Substitutions in an antibody Fv modelled against a dinitrogenase iron-molybdenum cofactor biosynthesis protein

The target is a dinitrogenase iron-molybdenum cofactor biosynthesis protein, or possibly one domain of it, from a Clostridiaceae bacterium.

Target sequence: MKIAITTSGPSLEDELDKRFGRAETILVYDTDTHFVEVINNAAGAPSGGAGIAAAQRLVDRDVAAVITGQVGPNALRVLEAAGIRLVQGFPGSAKSNLDAFKAGNMGDLQQFVPLHSVK

Starting Fv: VH: EVKLVESGGGLVKPGGSLKLSCAASGFSISNYRMSWVRQTADKRLEWVASIFNTRYKTYSGSVKGRFTISRDIARNILYLQMSSLRSEDTAMYYCARRPQGGIETGHWGQGTLVTVSS VL: DVVVTQTPLSLPVSLGDQASISCRSSEVHLSLIKRNFLEWYLQKPGQSPKLLIYKASRRAPGVPDRFSGSGSGTDFTLKISRVEAEDLGVYYCFDQLSTDKKFGGGTKLEIK

Folding the sequences together gives this model.
């Protein structure tokens, strides 16, 4: 299965970014092949559309779960419709979050950002 | 083998309450979007409620404020707490595992009948 | 309120015919969403509904290639290229991207 992680940079050593739509990169880890795809998430979503664009990229890749910290209402509609599990990330590297997820030590996302909020 | 078994249906008077259960096996309900769907005698299907994660639950307008979806992950059970029941709530209630990324089978249970009648 | 309109309500066919079922949602999907999350279900007599099509156009595992789904936005179509006896039953569309998720009213596919 494929697991996405919103990050500040393209490496598993880079930090989790809690902002789903505004994270610079998304890493897609395949648990079967151990391959990591790097998605440039910064490139050119218009204001208000960044969350939808990020969600669409995960839908296109058949992602089963995403580790993140905050999801806006428009992205949430798309992620829910696709059945992509929302997992609460914690401060630390993408690798540490991924290891915790594989160990079964992570729970559901706790925070949903209203469209008008600034974070 | 994926299996969903609903229980807790029965006859109840208007204004009454009932709690439905769905025992799941062959998969973990924490990994899937789960729903309740009902079918009335005229064969119409109506989505009732979904649970996407612990903090995100959605309800049809017809049941919002009266029904609560919940789950017990440790026991792998989905629930529907129904209150302020009305005659139009009479239906066969199905538990469903929804399609999601890479897993494209919508599994439904056999249903449990709820009859709301004086 | 979201309304999902499914036509026709009854579709009598001969075996081997092509069949076409329409589904229209009153809710406008966002233009940035390239995948529509419309589903098609078949319910045979005495059975629970079974998924045929998800994401508007993808066949569920084990569904024959004579079934095809198409459409985007508000208008969706299910086609059966050559109807077989096991295809008879009631077809439902389901719009799960809407805020108040709705099934269509059903289309009964039956032999003339």
């Amino acid at each position: 299965m494929k697991i996405a992680i919103t990050t500040s940079g393209p490496s598993l050593e880079d930090e989790l970014d809690k902002r789903f739509g505004r994270a610079e990169t998304i890493l897609v880890y395949d648990t079967d092949t151990h391959f990591v795809e790097v998605i440039n998430n910064a490139a050119g979503a218009p204001s208000g559309g960044a969350g939808i664009a990020a969600a669409q990229r995960l839908v296109d890749r058949d992602v089963a779960a995403v580790i993140t910290g905050q999801v806006g209402p428009n992205a949430l509609r798309v992620l829910e419709a696709a059945g992509i599990r929302l997992v609460q990330g914690f401060p630390g590297s993408a690798k540490s979050n991924l290891d915790a997820f594989k160990a079964g030590n992570m729970g559901d996302l706790q925070q949903f950002v209203p469209l008008h909020s600034v974070k | 083998e994926v299996k969903l078994v609903e229980s807790g249906g029965g006859l109840v008077k208007p204004g009454g309450s009932l709690k439905l259960s769905c025992a799941a096996s062959g998969f973990s309900i924490s990994n899937y979007r789960m729903s309740w769907v009902r079918q009335t005698a005229d064969k119409r299907l109506e989505w009732v409620a979904s649970i996407f994660n612990t903090r995100y639950k959605t309800y049809s307008g017809s049941v919002k404020g009266r029904f609560t979806i919940s789950r017990d992950i440790a026991r792998n059970i989905l629930y529907l707490q129904m209150s302020s029941l009305r005659s139009e709530d009479t239906a066969m209630y199905y538990c469903a595992r929804r399609p999601q990324g890479g897993i494209e089978t919508g599994h439904w249970g056999q249903g449990t009948l709820v009859t709301v009648s004086s | 309120d979201v309304v999902v309109t499914q036509t026709p309500l009854s579709l009598p066919v001969s075996l081997g015919d092509q069949a076409s079922i329409s589904c229209r949602s009153s809710e406008v999907h966002l233009s940035l969403i390239k995948r529509n999350f419309l589903e098609w279900y078949l319910q045979k007599p005495g059975q629970s509904p079974k998924l045929l099509i998800y994401k508007a156009s993808r066949r569920a595992p084990g569904v024959p290639d004579r079934f095809s789904g198409s459409g985007s936005g508000t208008d969706f179509t299910l086609k059966i290229s050559r109807v077989e006896a096991e295809d008879l039953g009631v077809y439902y569309c389901f719009d799960q991207l809407s805020t108040d998720k709705k099934f269509g009213g059903g289309t009964k596919l039956e032999i003339k």

The site spans a helix bearing I52, Q56, V59 and D60, the nearby loop residue D62, and a second helix running through L76 to A82. It continues past G83 and I84 to a strand at R85 and L86, and to a loop around D108. Heavy- and light-chain residues carry the prefixes H: and L:, with sequential numbering along each chain, while target residues have no prefix. Every structure and binding outcome here is computed, and nothing has been measured. Each variant is built on and compared with the reference, which is the best design up to that point and initially the starting Fv.

(1) There is reason to expect that H:N53G/L:K34G/L:R35Y makes binding to the target much weaker. In the reference, H:N53 in CDR-H2 rests against D108 and F112. In CDR-L1, L:K34 forms a backbone hydrogen bond to Q56, and L:R35 lies against V59 while pairing with D60. The variant cannot be placed reliably on the target. The glycines remove side chains and may loosen both loops, and tyrosine cannot form the salt bridge, but these effects are not separable. The reference is unchanged.

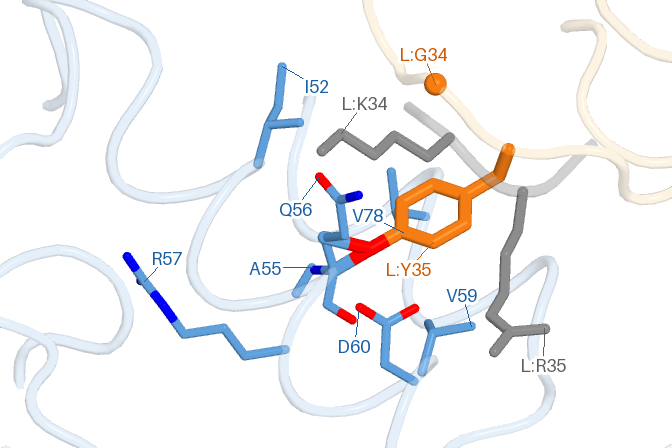
L:R35Y and L:K34G near target Q56, V59 and D60, with old side chains in gray, new ones in orange and target residues in blue. Here and below, any dashes link polar atoms that lie close in one sampled model; the text counts only contacts that most of the models share.

(2) The modelled interaction made by the H:T54N variant loses strength against the reference. H:T54 in CDR-H2 hydrogen-bonds to D108 through both its backbone and its side chain, whereas the variant has no dependable binding geometry. Asparagine is also polar, but it is unbranched at the β-carbon and holds its donor farther from the backbone, which may suit this carboxylate less well. Threonine is retained.

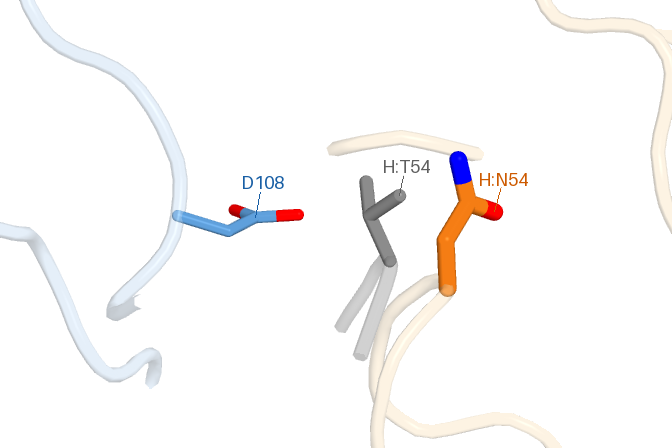
H:T54N beside target D108.

(3) Introducing H:N31D/H:N53L/H:G101N into the binder increases its predicted affinity for the target. H:G101 in CDR-H3 only grazes D62, V63 and A82. H:N101 hydrogen-bonds to the backbones of L58, V59 and V63, fits against D62, A82 and I84, and makes a main-chain hydrogen bond with A82. A small amide that both donates and accepts is well suited to such exposed peptide groups. H:L53 keeps the contact of H:N53 with D108 and exchanges F112 for R85 and L86, while H:D31 loses the hydrogen bond of H:N31 to R85 without gaining a steady partner. Elsewhere, L:I33 reaches Q56, L:N36 reaches V59 and H:R55 leaves F112. The gain belongs to the set as a whole, which is carried forward as the new reference.

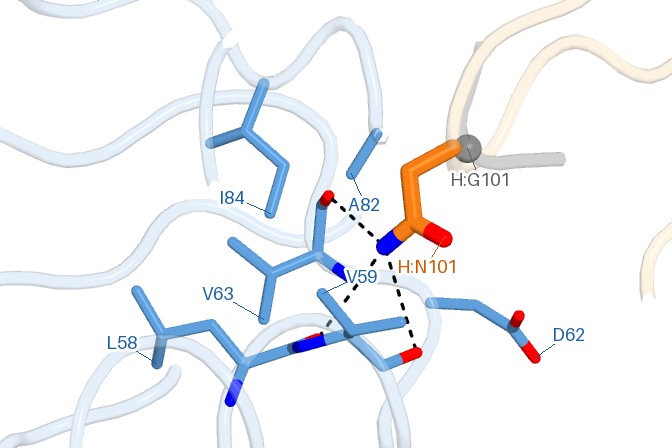
H:G101N among target L58, V59, D62, V63, A82 and I84.

(4) Against the target, the L:F37K/L:L97H variant is predicted to perform far worse than the reference. L:F37 in CDR-L1 covers a nonpolar patch formed by V59, V78, A81 and A82. L:L97 in CDR-L3 touches V78 and hydrogen-bonds to R77 through its backbone. The model gives no trustworthy placement for the variant. Both substitutions bring polar groups to a hydrophobic surface, where burying a lysine charge could be especially costly. Neither is adopted.

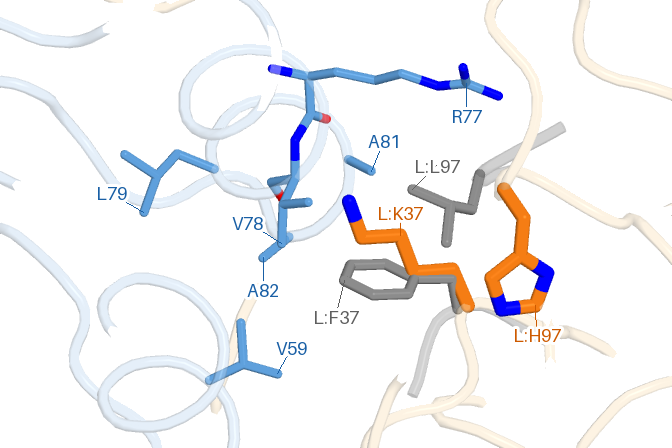
L:F37K and L:L97H near target V59, R77, V78, A81 and A82, with the variant superimposed on the earlier design's pose.

(5) H:Y56H/L:R58I is expected to make binding much weaker. H:Y56 in CDR-H2 lies over L76 and E80, and L:R58 in CDR-L2 forms a salt bridge with D62. How the variant would sit on the target is uncertain. Histidine offers a smaller, more polar ring and isoleucine has no charge to offer D62, so either change could account for the loss. The reference stands.

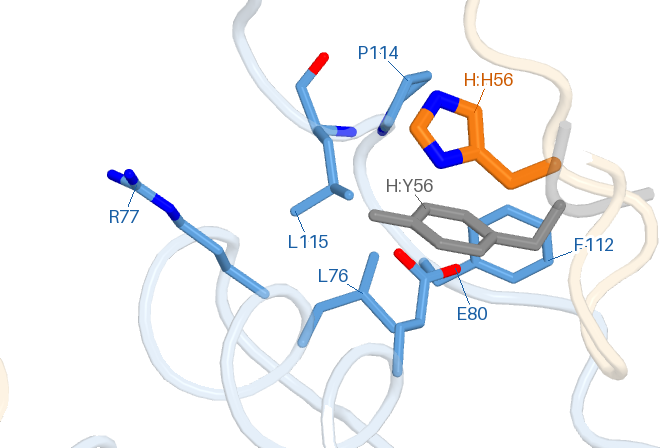
H:Y56H near target L76, E80, F112 and P114.

(6) The computed interaction of the H:N101Y variant loses a great deal of strength against the reference. H:N101 sits between the ends of the two helices, bonded to the backbone of L58, V59, V63 and A82, and with tyrosine no convincing complex emerges. The ring is probably too large for this space and cannot reproduce the bonding pattern of the amide. Because the substitution is made alone, it shows that the prediction is sensitive to this position. Asparagine stays.

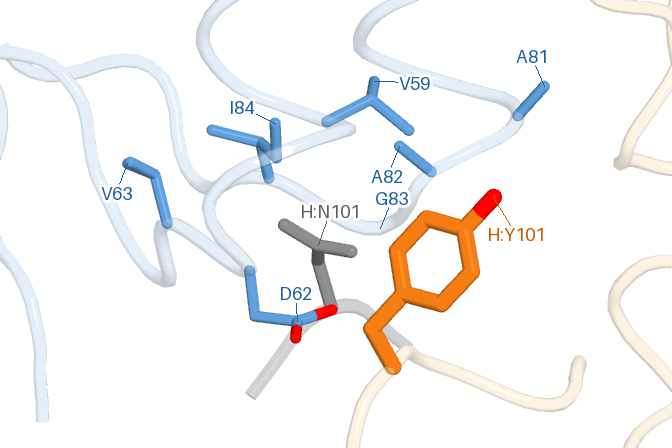
H:N101Y near target V59, D62, V63, A82 and I84.

(7) Introducing H:R33Y/L:F37L increases the predicted affinity. H:R33 in CDR-H1 forms a salt bridge with E80, and it both touches E80 and A81 and bonds to their backbone. H:Y33 still lies against E80, now with a neutral hydrogen bond. L:L37 keeps the contacts of phenylalanine with V59, A81 and A82 but not V78. Around them, H:Y56 gains P114, H:Q100 bonds to the G83 backbone and H:N101 settles against V59, while L:I33 leaves V78 and L:N36 leaves V59. The pair may let neighbouring loops seat better, although the contacts do not reveal which substitution helps. Both enter the reference.

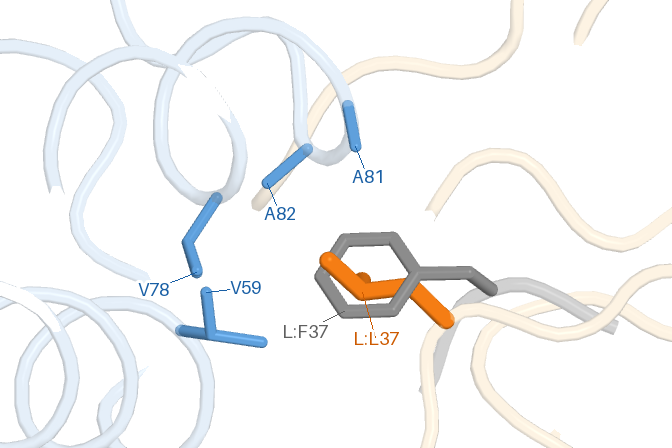
L:F37L against target V59, V78, A81 and A82.

(8) The L:H29D variant is predicted to perform better against the target than the reference. L:H29 in CDR-L1 hydrogen-bonds to R77, and L:D29 converts this contact into a salt bridge. With no other substitution involved, the likely explanation is that a carboxylate complements the positive guanidinium group better than a mostly neutral imidazole does. This variant becomes the reference.

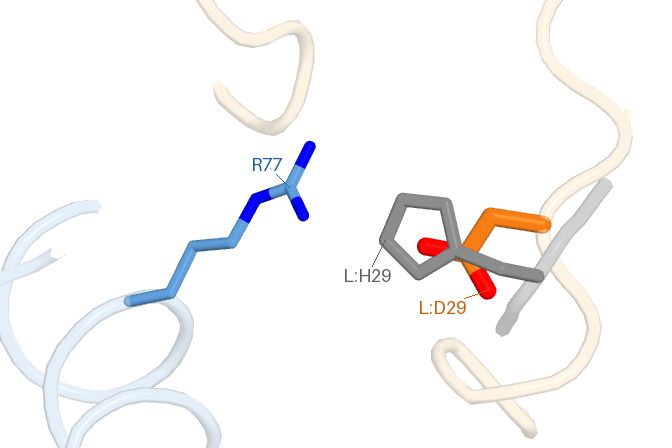
L:H29D beside target R77.

(9) There is reason to expect that L:K55G/L:R58W makes binding much weaker. Both original CDR-L2 residues form salt bridges with D62, and L:K55 also leans on V59 and bonds to its backbone. The variant finds no well-defined position. Glycine and tryptophan leave D62 without these positive partners. Variant 5 also lacks L:R58, which is consistent with a role for the charge, though neither variant isolates it. Both basic residues are kept.

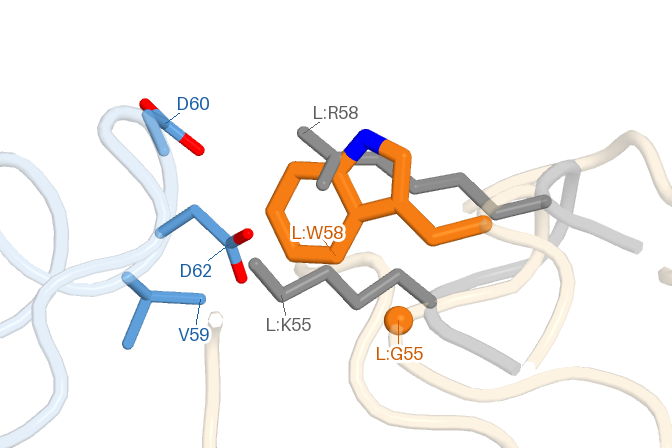
L:R58W and L:K55G near target V59, D60 and D62.

(10) The modelled interaction of the H:N101D/L:L37A variant falls far short of the reference in strength. H:N101 is held by target backbone groups and L:L37 covers A81 and A82, but the variant's contacts cannot be assigned with confidence. Aspartate matches asparagine in size yet lacks a side-chain donor, and it would place negative charge near backbone carbonyls and D62. Alanine may be too short to cover the nonpolar patch. The pair is not carried forward.

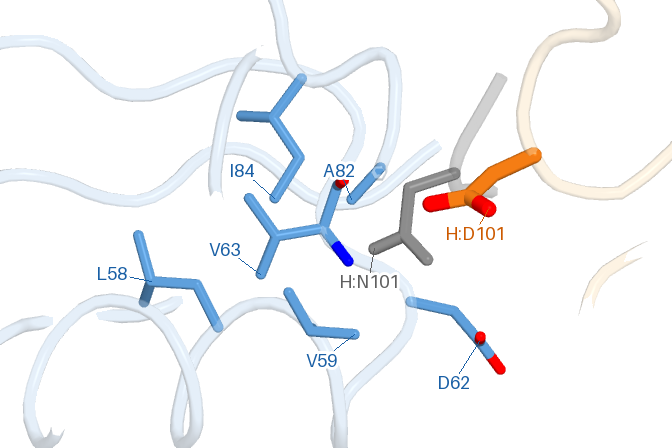
H:N101D among target L58, V59, D62, V63, A82 and I84.

(11) Introducing H:R55G greatly decreases the predicted affinity. Although H:R55 contacts Q110 and F112 in the starting Fv, it has no persistent target partner in the current reference, and neither does glycine. Direct contacts therefore do not explain the result. Its CDR-H2 neighbours do change: H:F52 gains L76 but loses G83 and I84, and H:L53 loses L86. Glycine may alter the shape or flexibility of the loop. Arginine is retained.

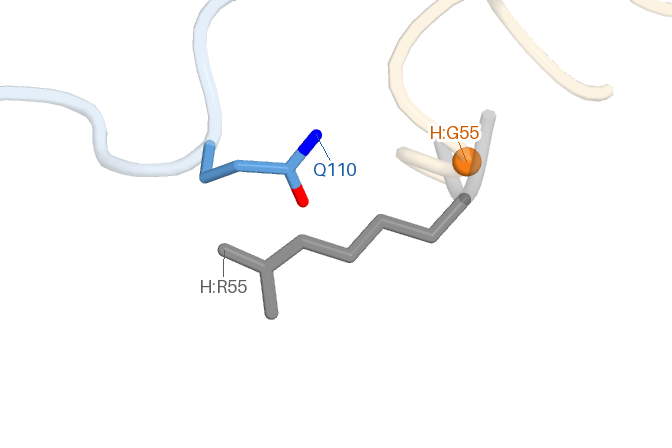
H:R55G near target Q110.

(12) In the prediction, the H:Q100N/L:S31P/L:K34T variant performs worse than the reference. H:Q100 in CDR-H3 rests on G83 and bonds to its backbone. The shorter H:N100 keeps that bond but rests on A64 instead, bonding to its backbone too. In CDR-L1, proline loses the marginal contact of L:S31 with I52, and L:T34 still touches Q56 but lacks the salt bridge that L:K34 now makes with D60. H:Y33 trades its hydrogen bond to E80 for packing and a backbone bond at I84, and H:F52 shifts from G83 and I84 to L76. The new contacts apparently do not compensate for those lost, and the reference is unchanged.

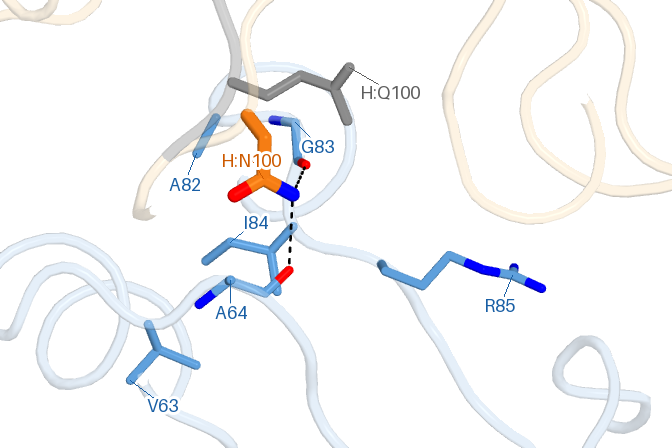
H:Q100N near target A64, G83 and I84.

(13) H:N101L/L:L97G/L:T99W is expected to make binding much weaker. In the reference, H:N101 makes its backbone-directed hydrogen bonds, L:L97 lies on V78 and A81 with its main chain bonded to R77, and L:T99 in CDR-L3 just brushes R77. No reliable arrangement is found for the variant. Leucine cannot replace the hydrogen bonds of an amide, glycine removes nonpolar cover, and tryptophan may crowd R77. Their individual shares are unknown, and none is adopted.

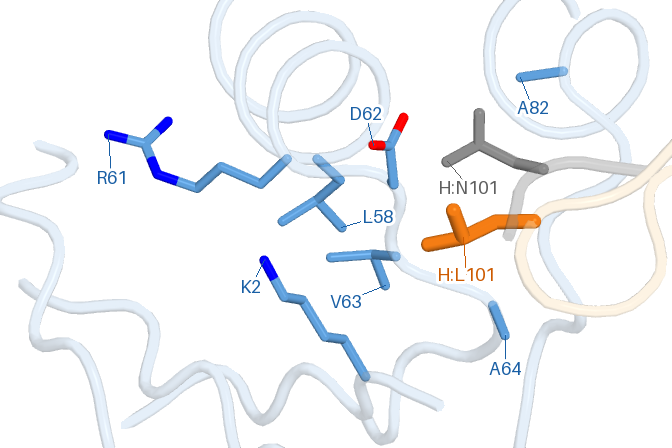
H:N101L near target L58, D62, V63, A64 and A82.

(14) The H:R55G/L:R35V variant makes a computed interaction that loses much of the strength of the reference. Neither arginine has a steady target contact at this stage, nor does H:G55, whereas L:V35 meets Q56 and V78. H:T54 also gains packing against D108, and L:L32 against I52. As in variant 11, however, H:F52 loses G83 and I84 and H:L53 loses L86. H:R55G alone could account for the outcome, and the valine contacts do not rescue it. The reference stands.

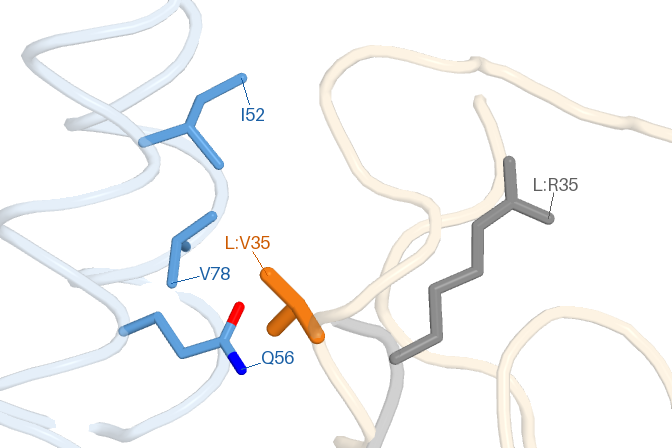
L:R35V near target I52, Q56 and V78.

(15) Introducing H:T54N/L:L32G decreases the predicted affinity. H:N54 only skims D108, without the hydrogen bonds of threonine, and H:L53 loses R85. In CDR-L1, glycine gives up the contact of L:L32 with R77, while L:L30 gains I52 and L:I33 gains Q56. The loss at D108 supports the interpretation of variant 2 and leaves the effect of L:L32G unresolved. Neither substitution is kept.

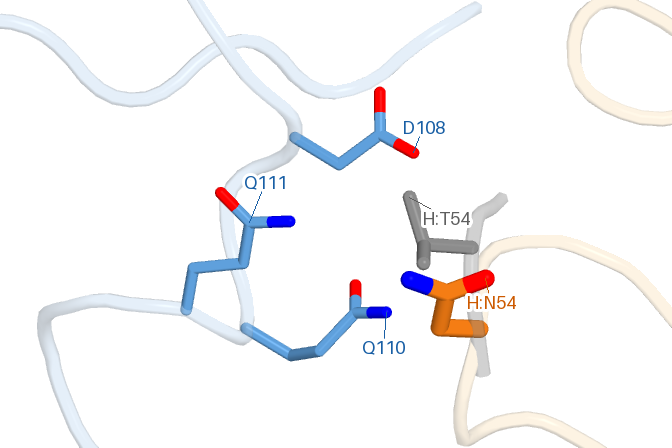
H:T54N near target D108, Q110 and Q111.

(16) Against the target, the H:Y33A/H:N101D variant is predicted to perform far worse than the reference. H:Y33 hydrogen-bonds to E80 and lies across E80 and G83, while H:N101 ties CDR-H3 to the target backbone. The variant has no credible modelled position. Alanine removes both ring and hydroxyl, and aspartate again puts a charge where a donor seems to be needed. H:N101D is never tested alone, so its role remains an inference. The reference is retained.

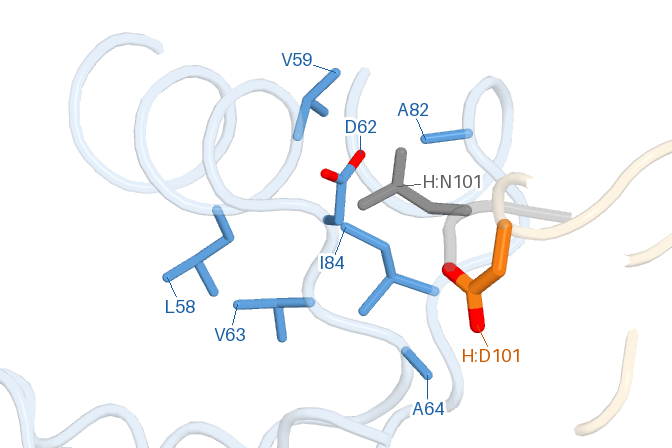
H:N101D near target L58, V59, D62, V63 and A82, with the variant superimposed on the earlier design's pose.

The best design overall is variant 8, which carries H:N31D/H:R33Y/H:N53L/H:G101N/L:H29D/L:F37L. It is predicted to bind far better than the starting Fv, with moderate confidence in the modelled interface.

Final Fv: VH: EVKLVESGGGLVKPGGSLKLSCAASGFSISDYYMSWVRQTADKRLEWVASIFLTRYKTYSGSVKGRFTISRDIARNILYLQMSSLRSEDTAMYYCARRPQNGIETGHWGQGTLVTVSS VL: DVVVTQTPLSLPVSLGDQASISCRSSEVDLSLIKRNLLEWYLQKPGQSPKLLIYKASRRAPGVPDRFSGSGSGTDFTLKISRVEAEDLGVYYCFDQLSTDKKFGGGTKLEIK

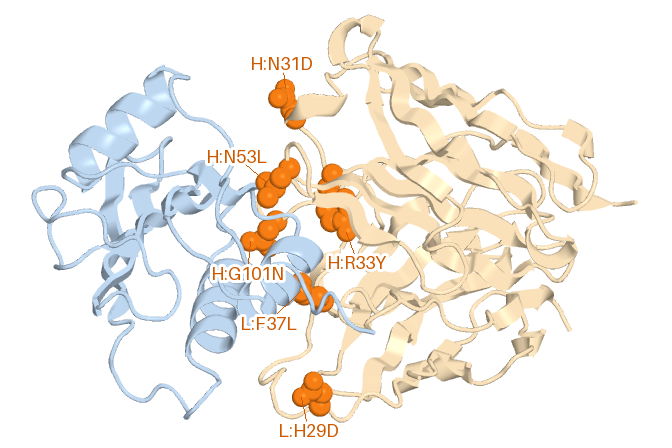
The whole final complex, with the target in pale blue, the binder in pale orange and side chains that differ from the start as orange spheres.

The predictions favor a small, neutral amide at H:101 to engage the backbone of L58, V59 and V63, next to hydrophobic side chains of at least leucine size at L:37 and L:97 covering V78, A81 and A82. Around this centre they favor complementary charges: aspartate at L:29 for R77, and basic residues at L:34 for D60, L:55 and L:58 for D62, and L:101 for E80. On the heavy-chain side, the preferred design has aromatic rings at H:33, H:52 and H:56 around E80, leucine at H:53 against R85 and L86, and threonine at H:54 for D108.

The predictions argue against aromatic, acidic or aliphatic replacements for H:N101, polar or very small residues over the nonpolar patch, and removal of the positive charges facing D62. They also disfavor asparagine at H:54 and glycine at H:55, even though the latter position makes no steady contact. The firmest evidence comes from the single substitutions L:H29D, H:T54N, H:R55G and H:N101Y, while the other preferences rest on combined changes or modelled contacts.